# Designing a minibinder for a Spirosoma aureum DUF2384 protein

The target is a DUF2384 domain-containing protein from Spirosoma aureum, possibly just one domain of it.

Target sequence: MPAPDDDHIKRDQLPLSMAEDLADVLDLTDKEMATILTISIRTYHRLKQKGLLNPVASERLLMLKDLAEYGLEVFEDQSNFNEWLRFPLQELSNNSPLNLLDTATGIARIKTILGRIDYGVFS

Starting 94-residue binder: MRRRLSREERERAERRRRFLERLVAFGREMGFDPEDIERAERILSEMTPRSALPQGWMAIEPAKGARDVESAREAFREGLDVLEERLREEERRR

Backbone model:
Amino acid sequence: MPAPDDDHIKRDQLPLSMAEDLADVLDLTDKEMATILTISIRTYHRLKQKGLLNPVASERLLMLKDLAEYGLEVFEDQSNFNEWLRFPLQELSNNSPLNLLDTATGIARIKTILGRIDYGVFS
Amino acid sequence: MRRRLSREERERAERRRRFLERLVAFGREMGFDPEDIERAERILSEMTPRSALPQGWMAIEPAKGARDVESAREAFREGLDVLEERLREEERRR
């Protein structure tokens, strides 16, 4: 096919199985994952039947995946990273890192904290 | 027999050293028992440099929220018990 017209390619819709795999890595419930993806739990379950996330949820999943990859690299242990995700931090007004993952700003903030841990910046 | 450290290993060891210096200073400021501060140093020095930072960071976090000095000391000591258990787990994986 010599006509490389890609106008028909769907934008950034990721497979739902990627969300399920990441939820398994992070010990997330379906409700927690739906919250992070900024969709209702009912919508999340409906998308499971279709096998694809919508574009907005797909973008959020990539941000979460990037965060998770960095966190697992910093902690070198899935169980320890997942414990940290749920641990109330004083600088987050006793919210856990997990509680902030439902916004892009929150994800960026948690990545910044992971960077401080990675480099040994105290406090 | 000792082997030479890679550049990455040396950088990680330097980050651990700086973290330990800050941990000692923080513990003294907070009024932690000197024996507990020394215990933290020993455990974290025995961990791999890469795991020591997140584990050390986690060990002090509960003490930051404590109501008073005695509660902070107790929280720190409990954190050290967890930290030591994680060191033993790390050693089993080596």

The target's site combines hydrophobic residues (F75, W84, F87, L89, I113, I117), acidic ones (E73, E76, E83, D118) and a tail running through G120 and F122. All structures and outcomes here are computed, with no binding experiment behind them.

Each mutant is built on the best design so far, called the baseline. Replacements always refer to the binder.

## Mutant 1: I60V

I60, in binder helix 3, rests against target F122. The I60V mutant is predicted to associate more readily than the baseline, and takes its place.

Valine keeps the F122 contact with one carbon fewer. It may fit more comfortably, though the contacts don't explain the gain.

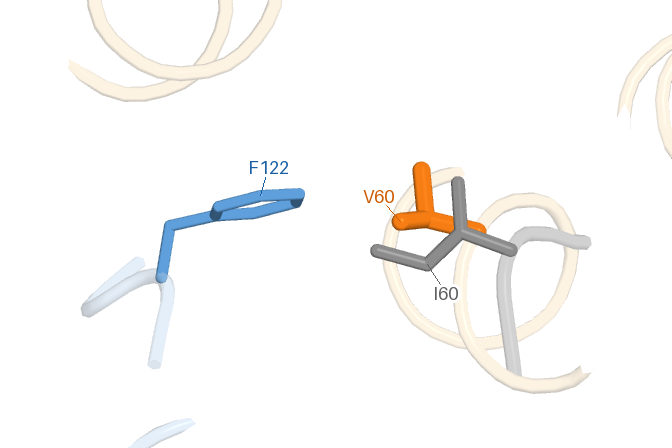
I60V beside target F122, with the old side chain gray, the new one orange and target residues blue. In every panel, a dashed line is a polar contact in that particular model; a bond that most other predictions lack is treated as absent in the text.

## Mutant 2: L53F+E61Q

Both positions are in helix 3. L53 touches target Y119 and G120, while E61 lies against target F87 and L89 and hydrogen-bonds to the Q90 backbone. Together, the replacements are predicted to be very detrimental to binding.

No reliable binding arrangement emerges. Added bulk at 53 or lost charge at 61 could be responsible.

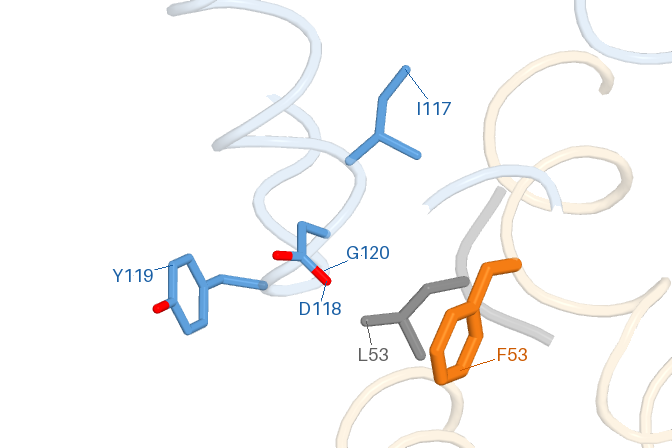
L53F with target I117, D118, Y119 and G120.

## Mutant 3: E61Y+R86H

E61 contacts target F87, L89 and Q90, and R86, in helix 4, forms a salt bridge with target E83. The computed effect of E61Y+R86H on binding is negative.

The binder docks differently, with Y61 against target F75 and W84 and H86 making no lasting contact. Losing either the backbone hydrogen bond or the salt bridge might have loosened the original arrangement.

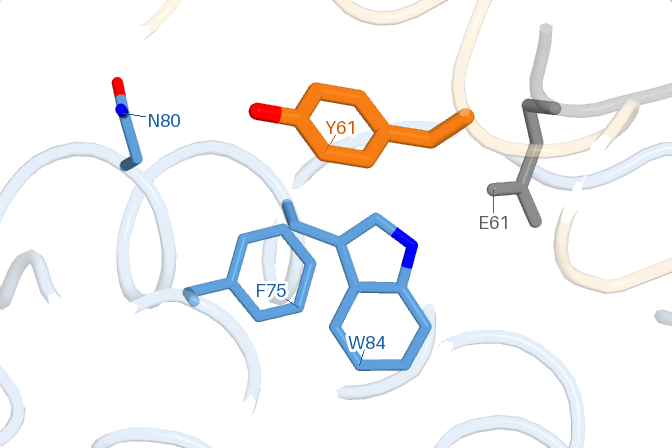
E61Y with target F75, N80 and W84, the old binder overlaid on the new pose.

## Mutant 4: L53F

This time only L53, against target Y119 and G120, is replaced. Introducing L53F sharply lowers the predicted affinity.

The complex has no dependable pose, so L53F is damaging without E61Q. Glycine lets a partner approach the backbone closely, and a rigid ring may not fit that space.

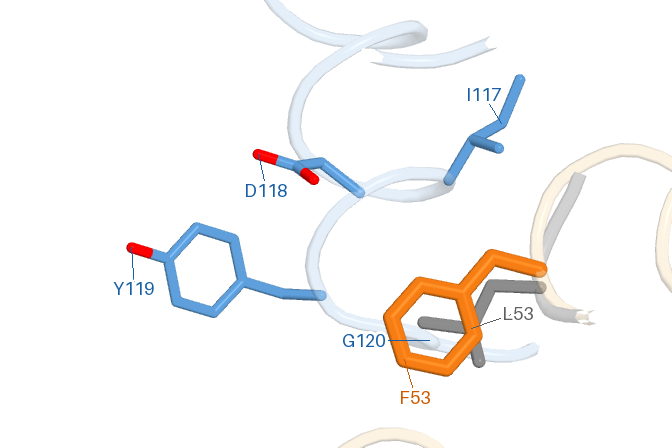
L53F, overlaid on the baseline pose, with target I117 through G120.

## Mutant 5: W57Y

W57, in helix 3, nestles against target L89, I113 and I117. The W57Y mutant is expected to associate far less readily than the baseline.

Its position on the target becomes uncertain. Tyrosine is still aromatic, but it probably covers this greasy patch less well than tryptophan and brings a hydroxyl that is costly to bury.

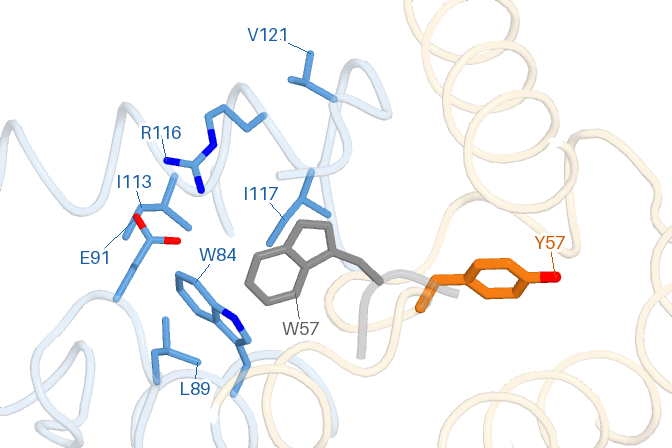
W57Y, overlaid on the baseline pose, with target residues including W84, L89, I113 and I117.

## Mutant 6: L53M

Here the leucine beside target Y119 and G120 becomes methionine. L53M is predicted to be strongly detrimental to binding.

No convincing pose is found. Since a flexible hydrophobic chain fares as poorly as a ring, leucine's compact, branched shape seems to matter.

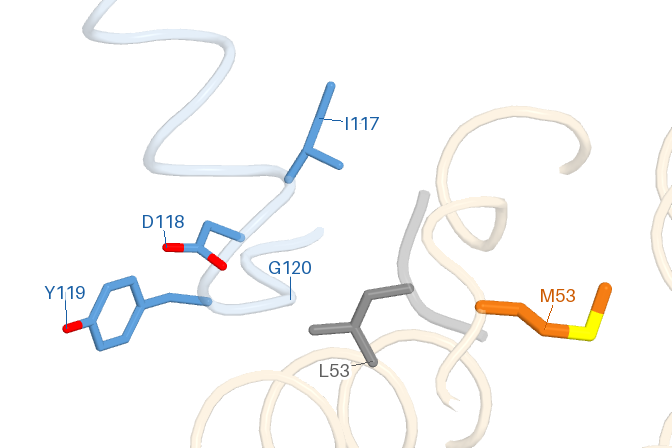
L53M, overlaid on the baseline pose, with target I117 through G120.

## Mutant 7: R15E

R15, in helix 1, forms a salt bridge with target D118 and hydrogen-bonds to its backbone. It also leans on and hydrogen-bonds to target Y119. The modelled effect of R15E on binding is negative.

E15 holds no steady contact, and binder R12 switches its salt bridge from target D118 to E76. Glutamate likely cannot replace arginine's reach and hydrogen-bond donors, and it may repel D118.

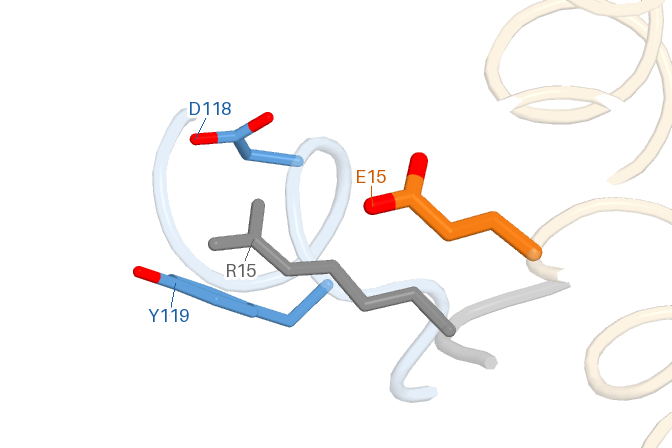
R15E with target D118 and Y119.

## Mutant 8: P62R+A66G

P62, in helix 3, only grazes target F87, and loop residue A66 has no stable target contact. Introducing P62R+A66G greatly raises the predicted affinity, and both are carried forward.

R62 lies against F87 and forms a salt bridge with target E83, while G66 stays out of contact. Binder L23 and L53 ease away from target F122 and G120, respectively. Arginine's long aliphatic stem and charged tip suit an aromatic residue beside an acid. Still, removing proline or loosening the loop could also help, so neither replacement gets sole credit.

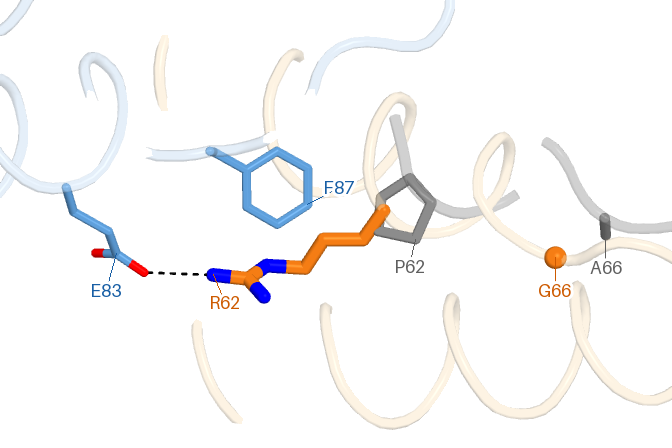
P62R+A66G with target E83 and F87.

## Mutant 9: L53M+E61R

L53 now just brushes target I117, D118 and G120, while E61 retains its contacts with target F87, L89 and Q90. The L53M+E61R mutant is predicted to associate much less readily than the baseline.

It has no well-defined placement. L53M was damaging alone on the previous baseline, so this says little about the charge reversal at 61.

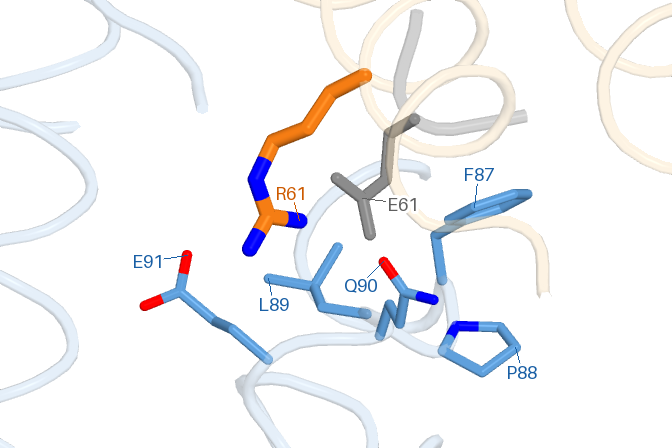
E61R, overlaid on the baseline pose, with target F87 through E91.

## Mutant 10: R12T+F19H

In helix 1, R12 pairs with target D118, and F19 covers target G120 and F122. R12T+F19H is expected to be highly detrimental to binding.

No trustworthy complex results. Threonine cannot form the salt bridge, and histidine is a smaller, more polar partner for F122. Either could explain the loss.

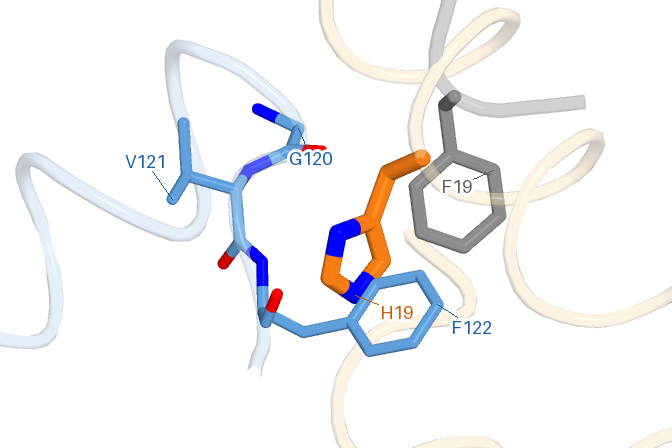
F19H, overlaid on the baseline pose, with target G120, V121 and F122.

## Mutant 11: L53F

L53F is now tested on the baseline where leucine only skims target I117, D118 and G120. Its predicted effect on binding is strongly negative.

The pose is again unresolved. Light contact apparently doesn't mean there is room for a larger side chain.

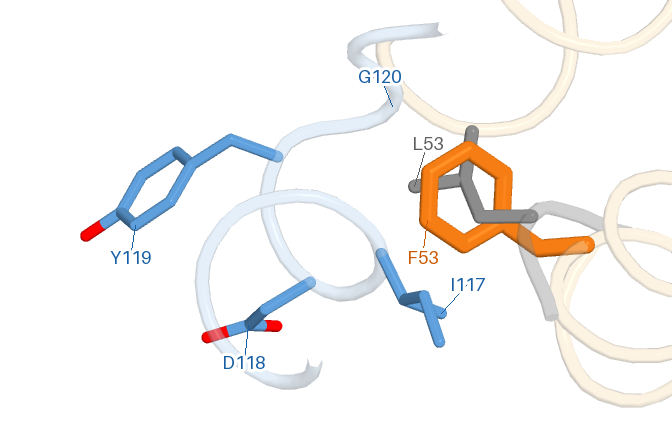
L53F with target I117 through G120.

## Mutant 12: L23Y+E61L

L23, in helix 1, makes slight contact with target F122, and E61 sits against target F87, L89 and Q90. Introducing L23Y+E61L lowers the computed affinity substantially.

The binder finds no clear placement. Leucine cannot accept the hydrogen bond from Q90, and tyrosine may crowd the space around F122, but their effects can't be separated.

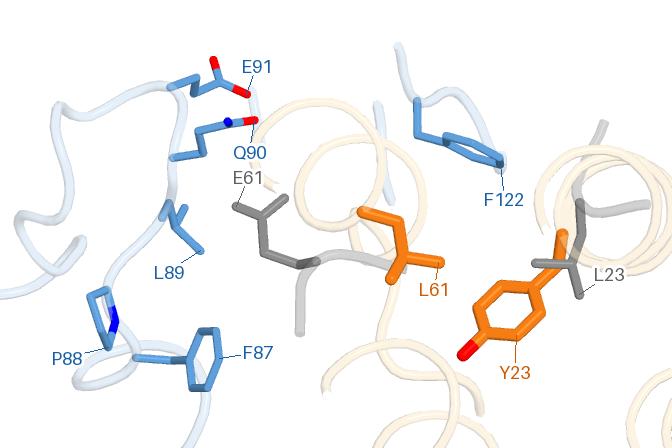
L23Y+E61L, overlaid on the baseline pose, with target F87 through E91 and F122.

## Mutant 13: L23W+R50D

L23 sits at the edge of target F122. R50, in helix 3, forms salt bridges with target E73 and E76 and hydrogen-bonds to the E73 backbone. The L23W+R50D mutant is predicted to associate far less readily than the baseline.

No credible pose remains. Aspartate would face acidic residues, making repulsion plausible, although the bulky tryptophan could also be responsible.

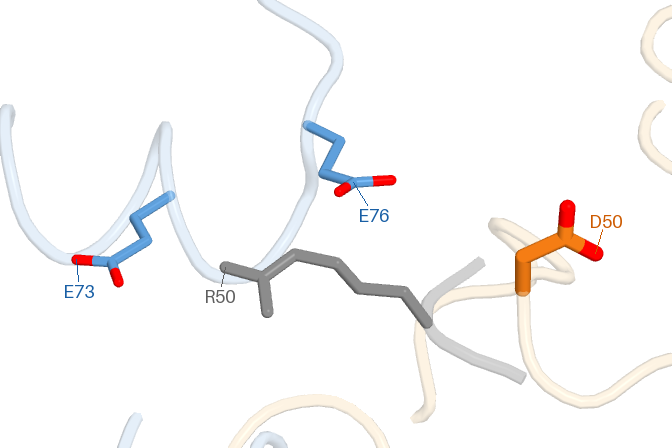
R50D, overlaid on the baseline pose, with target E73 and E76.

## Mutant 14: R15Q

R15 still engages target D118 and Y119 through its salt bridge, hydrogen bonds and packing. R15Q is predicted to be very detrimental to binding.

Q15 hardly reaches either residue. Because a neutral replacement also hurts, repulsion alone is unlikely to explain R15E. Arginine's length and hydrogen bonding probably matter in both cases.

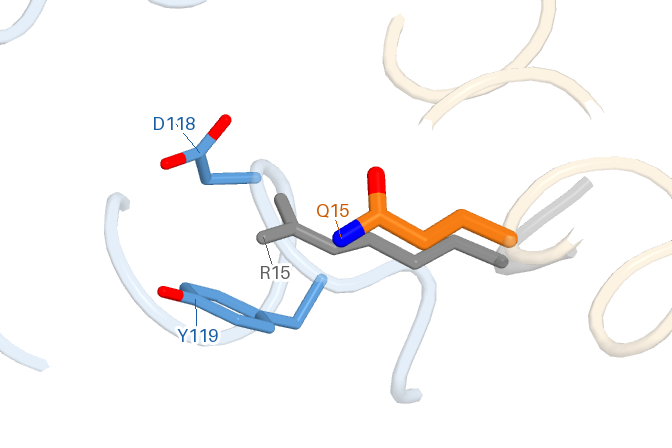
R15Q with target D118 and Y119.

## Mutant 15: P54S

P54, in helix 3, rests on target F75. The computed effect of P54S on binding is strongly positive, making this the new baseline.

S54 touches target V74 and F75 and hydrogen-bonds to the V74 backbone, which proline cannot do as a donor. That bond likely helps seat the helix. Binder R22 also gains a hydrogen bond to the target F122 backbone, and binder T48 gains one to target E76. The R15–D118 and R50–E76 salt bridges disappear, so neither looks indispensable.

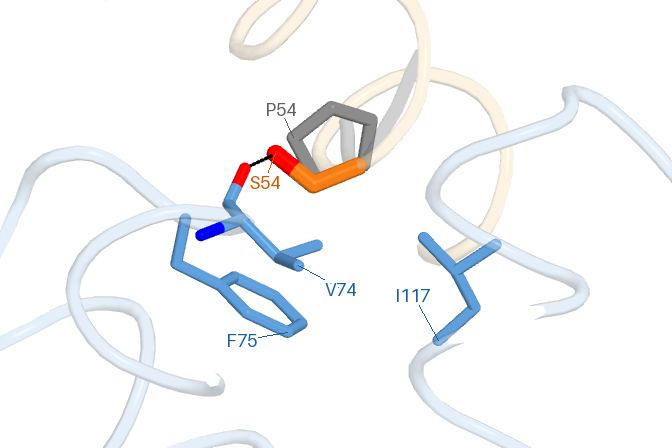
P54S with target V74, F75 and I117.

## Mutant 16: E61F

E61 packs against target F87 and L89 and hydrogen-bonds to the Q90 backbone. Introducing E61F greatly lowers the predicted affinity.

The binder shifts, placing F61 against target L89 and I117 without the Q90 bond. Binder R15 and R22 also lose their hydrogen bonds to target Y119 and F122, respectively. Glutamate's polar anchor seems to position the binder in a way hydrophobic bulk cannot.

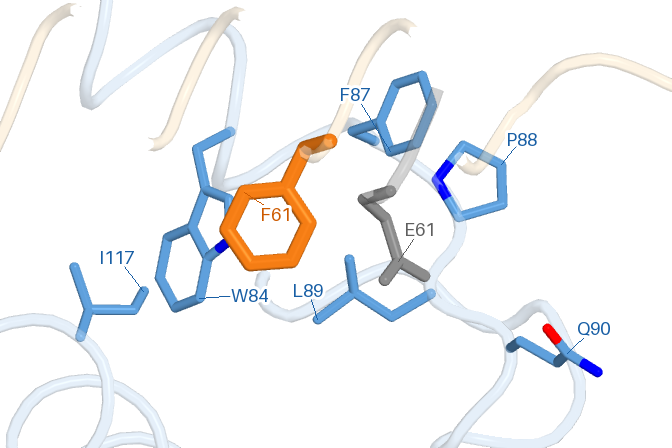
E61F with target residues including F87, L89, Q90 and I117.

## Mutant 17: S54T

S54 contacts target V74 and F75 and hydrogen-bonds to the V74 backbone. The S54T mutant is expected to associate less readily than the baseline.

T54 adds contact with target I117 but loses the V74 bond. The R22 and T48 hydrogen bonds gained with serine also go, while the earlier salt bridges return. The extra methyl probably keeps the hydroxyl from lining up.

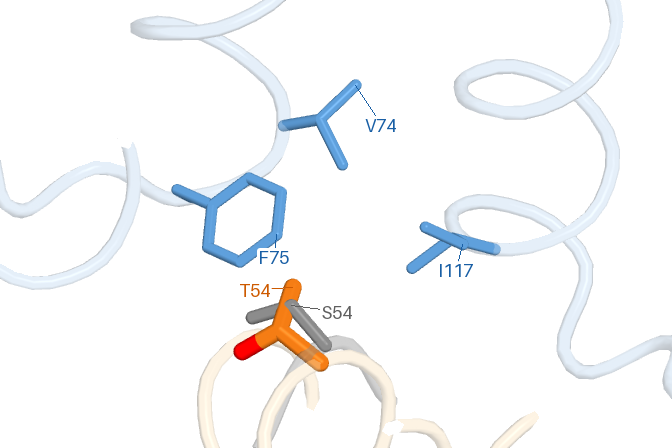
S54T with target V74, F75 and I117.

## The best design

Mutant 15, carrying P54S+I60V+P62R+A66G, is the best overall. It is predicted to bind far better than the starting design, with a confidently modelled interface.

Final sequence: MRRRLSREERERAERRRRFLERLVAFGREMGFDPEDIERAERILSEMTPRSALSQGWMAVERAKGGRDVESAREAFREGLDVLEERLREEERRR

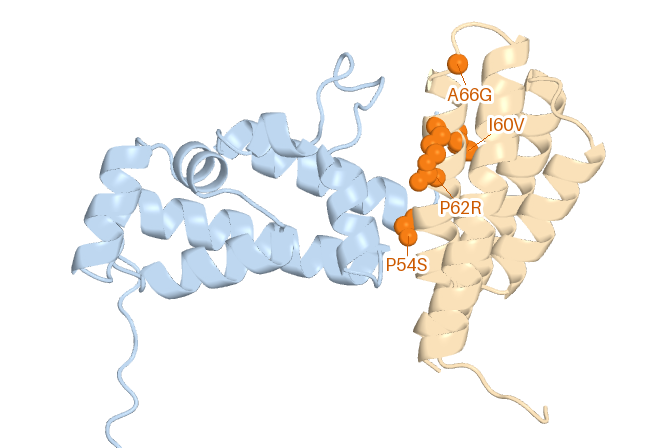
The final complex, with the target pale blue, the binder pale orange and side chains that differ from the start as orange spheres.

## What this target wants

The predictions favor a closely fitted hydrophobic center on binder helix 3: tryptophan at 57 against target L89, I113 and I117, leucine at 53 beside target G120, and valine at 60 against target F122. Binder F19 and F26 also cover F122, though neither was tested alone.

Around that center, they favor hydrogen bonds to the target backbone, with binder S54 reaching V74, E61 reaching Q90 and R15 reaching D118. Binder arginines at 12, 50, 62 and 86 complement the target's acidic residues, although these were only changed in pairs, and R62 arrived with G66.

The clearest things to avoid are phenylalanine or methionine at 53, tyrosine at 57, glutamate or glutamine at 15, and phenylalanine at 61. At 54, serine is favored over both proline and threonine.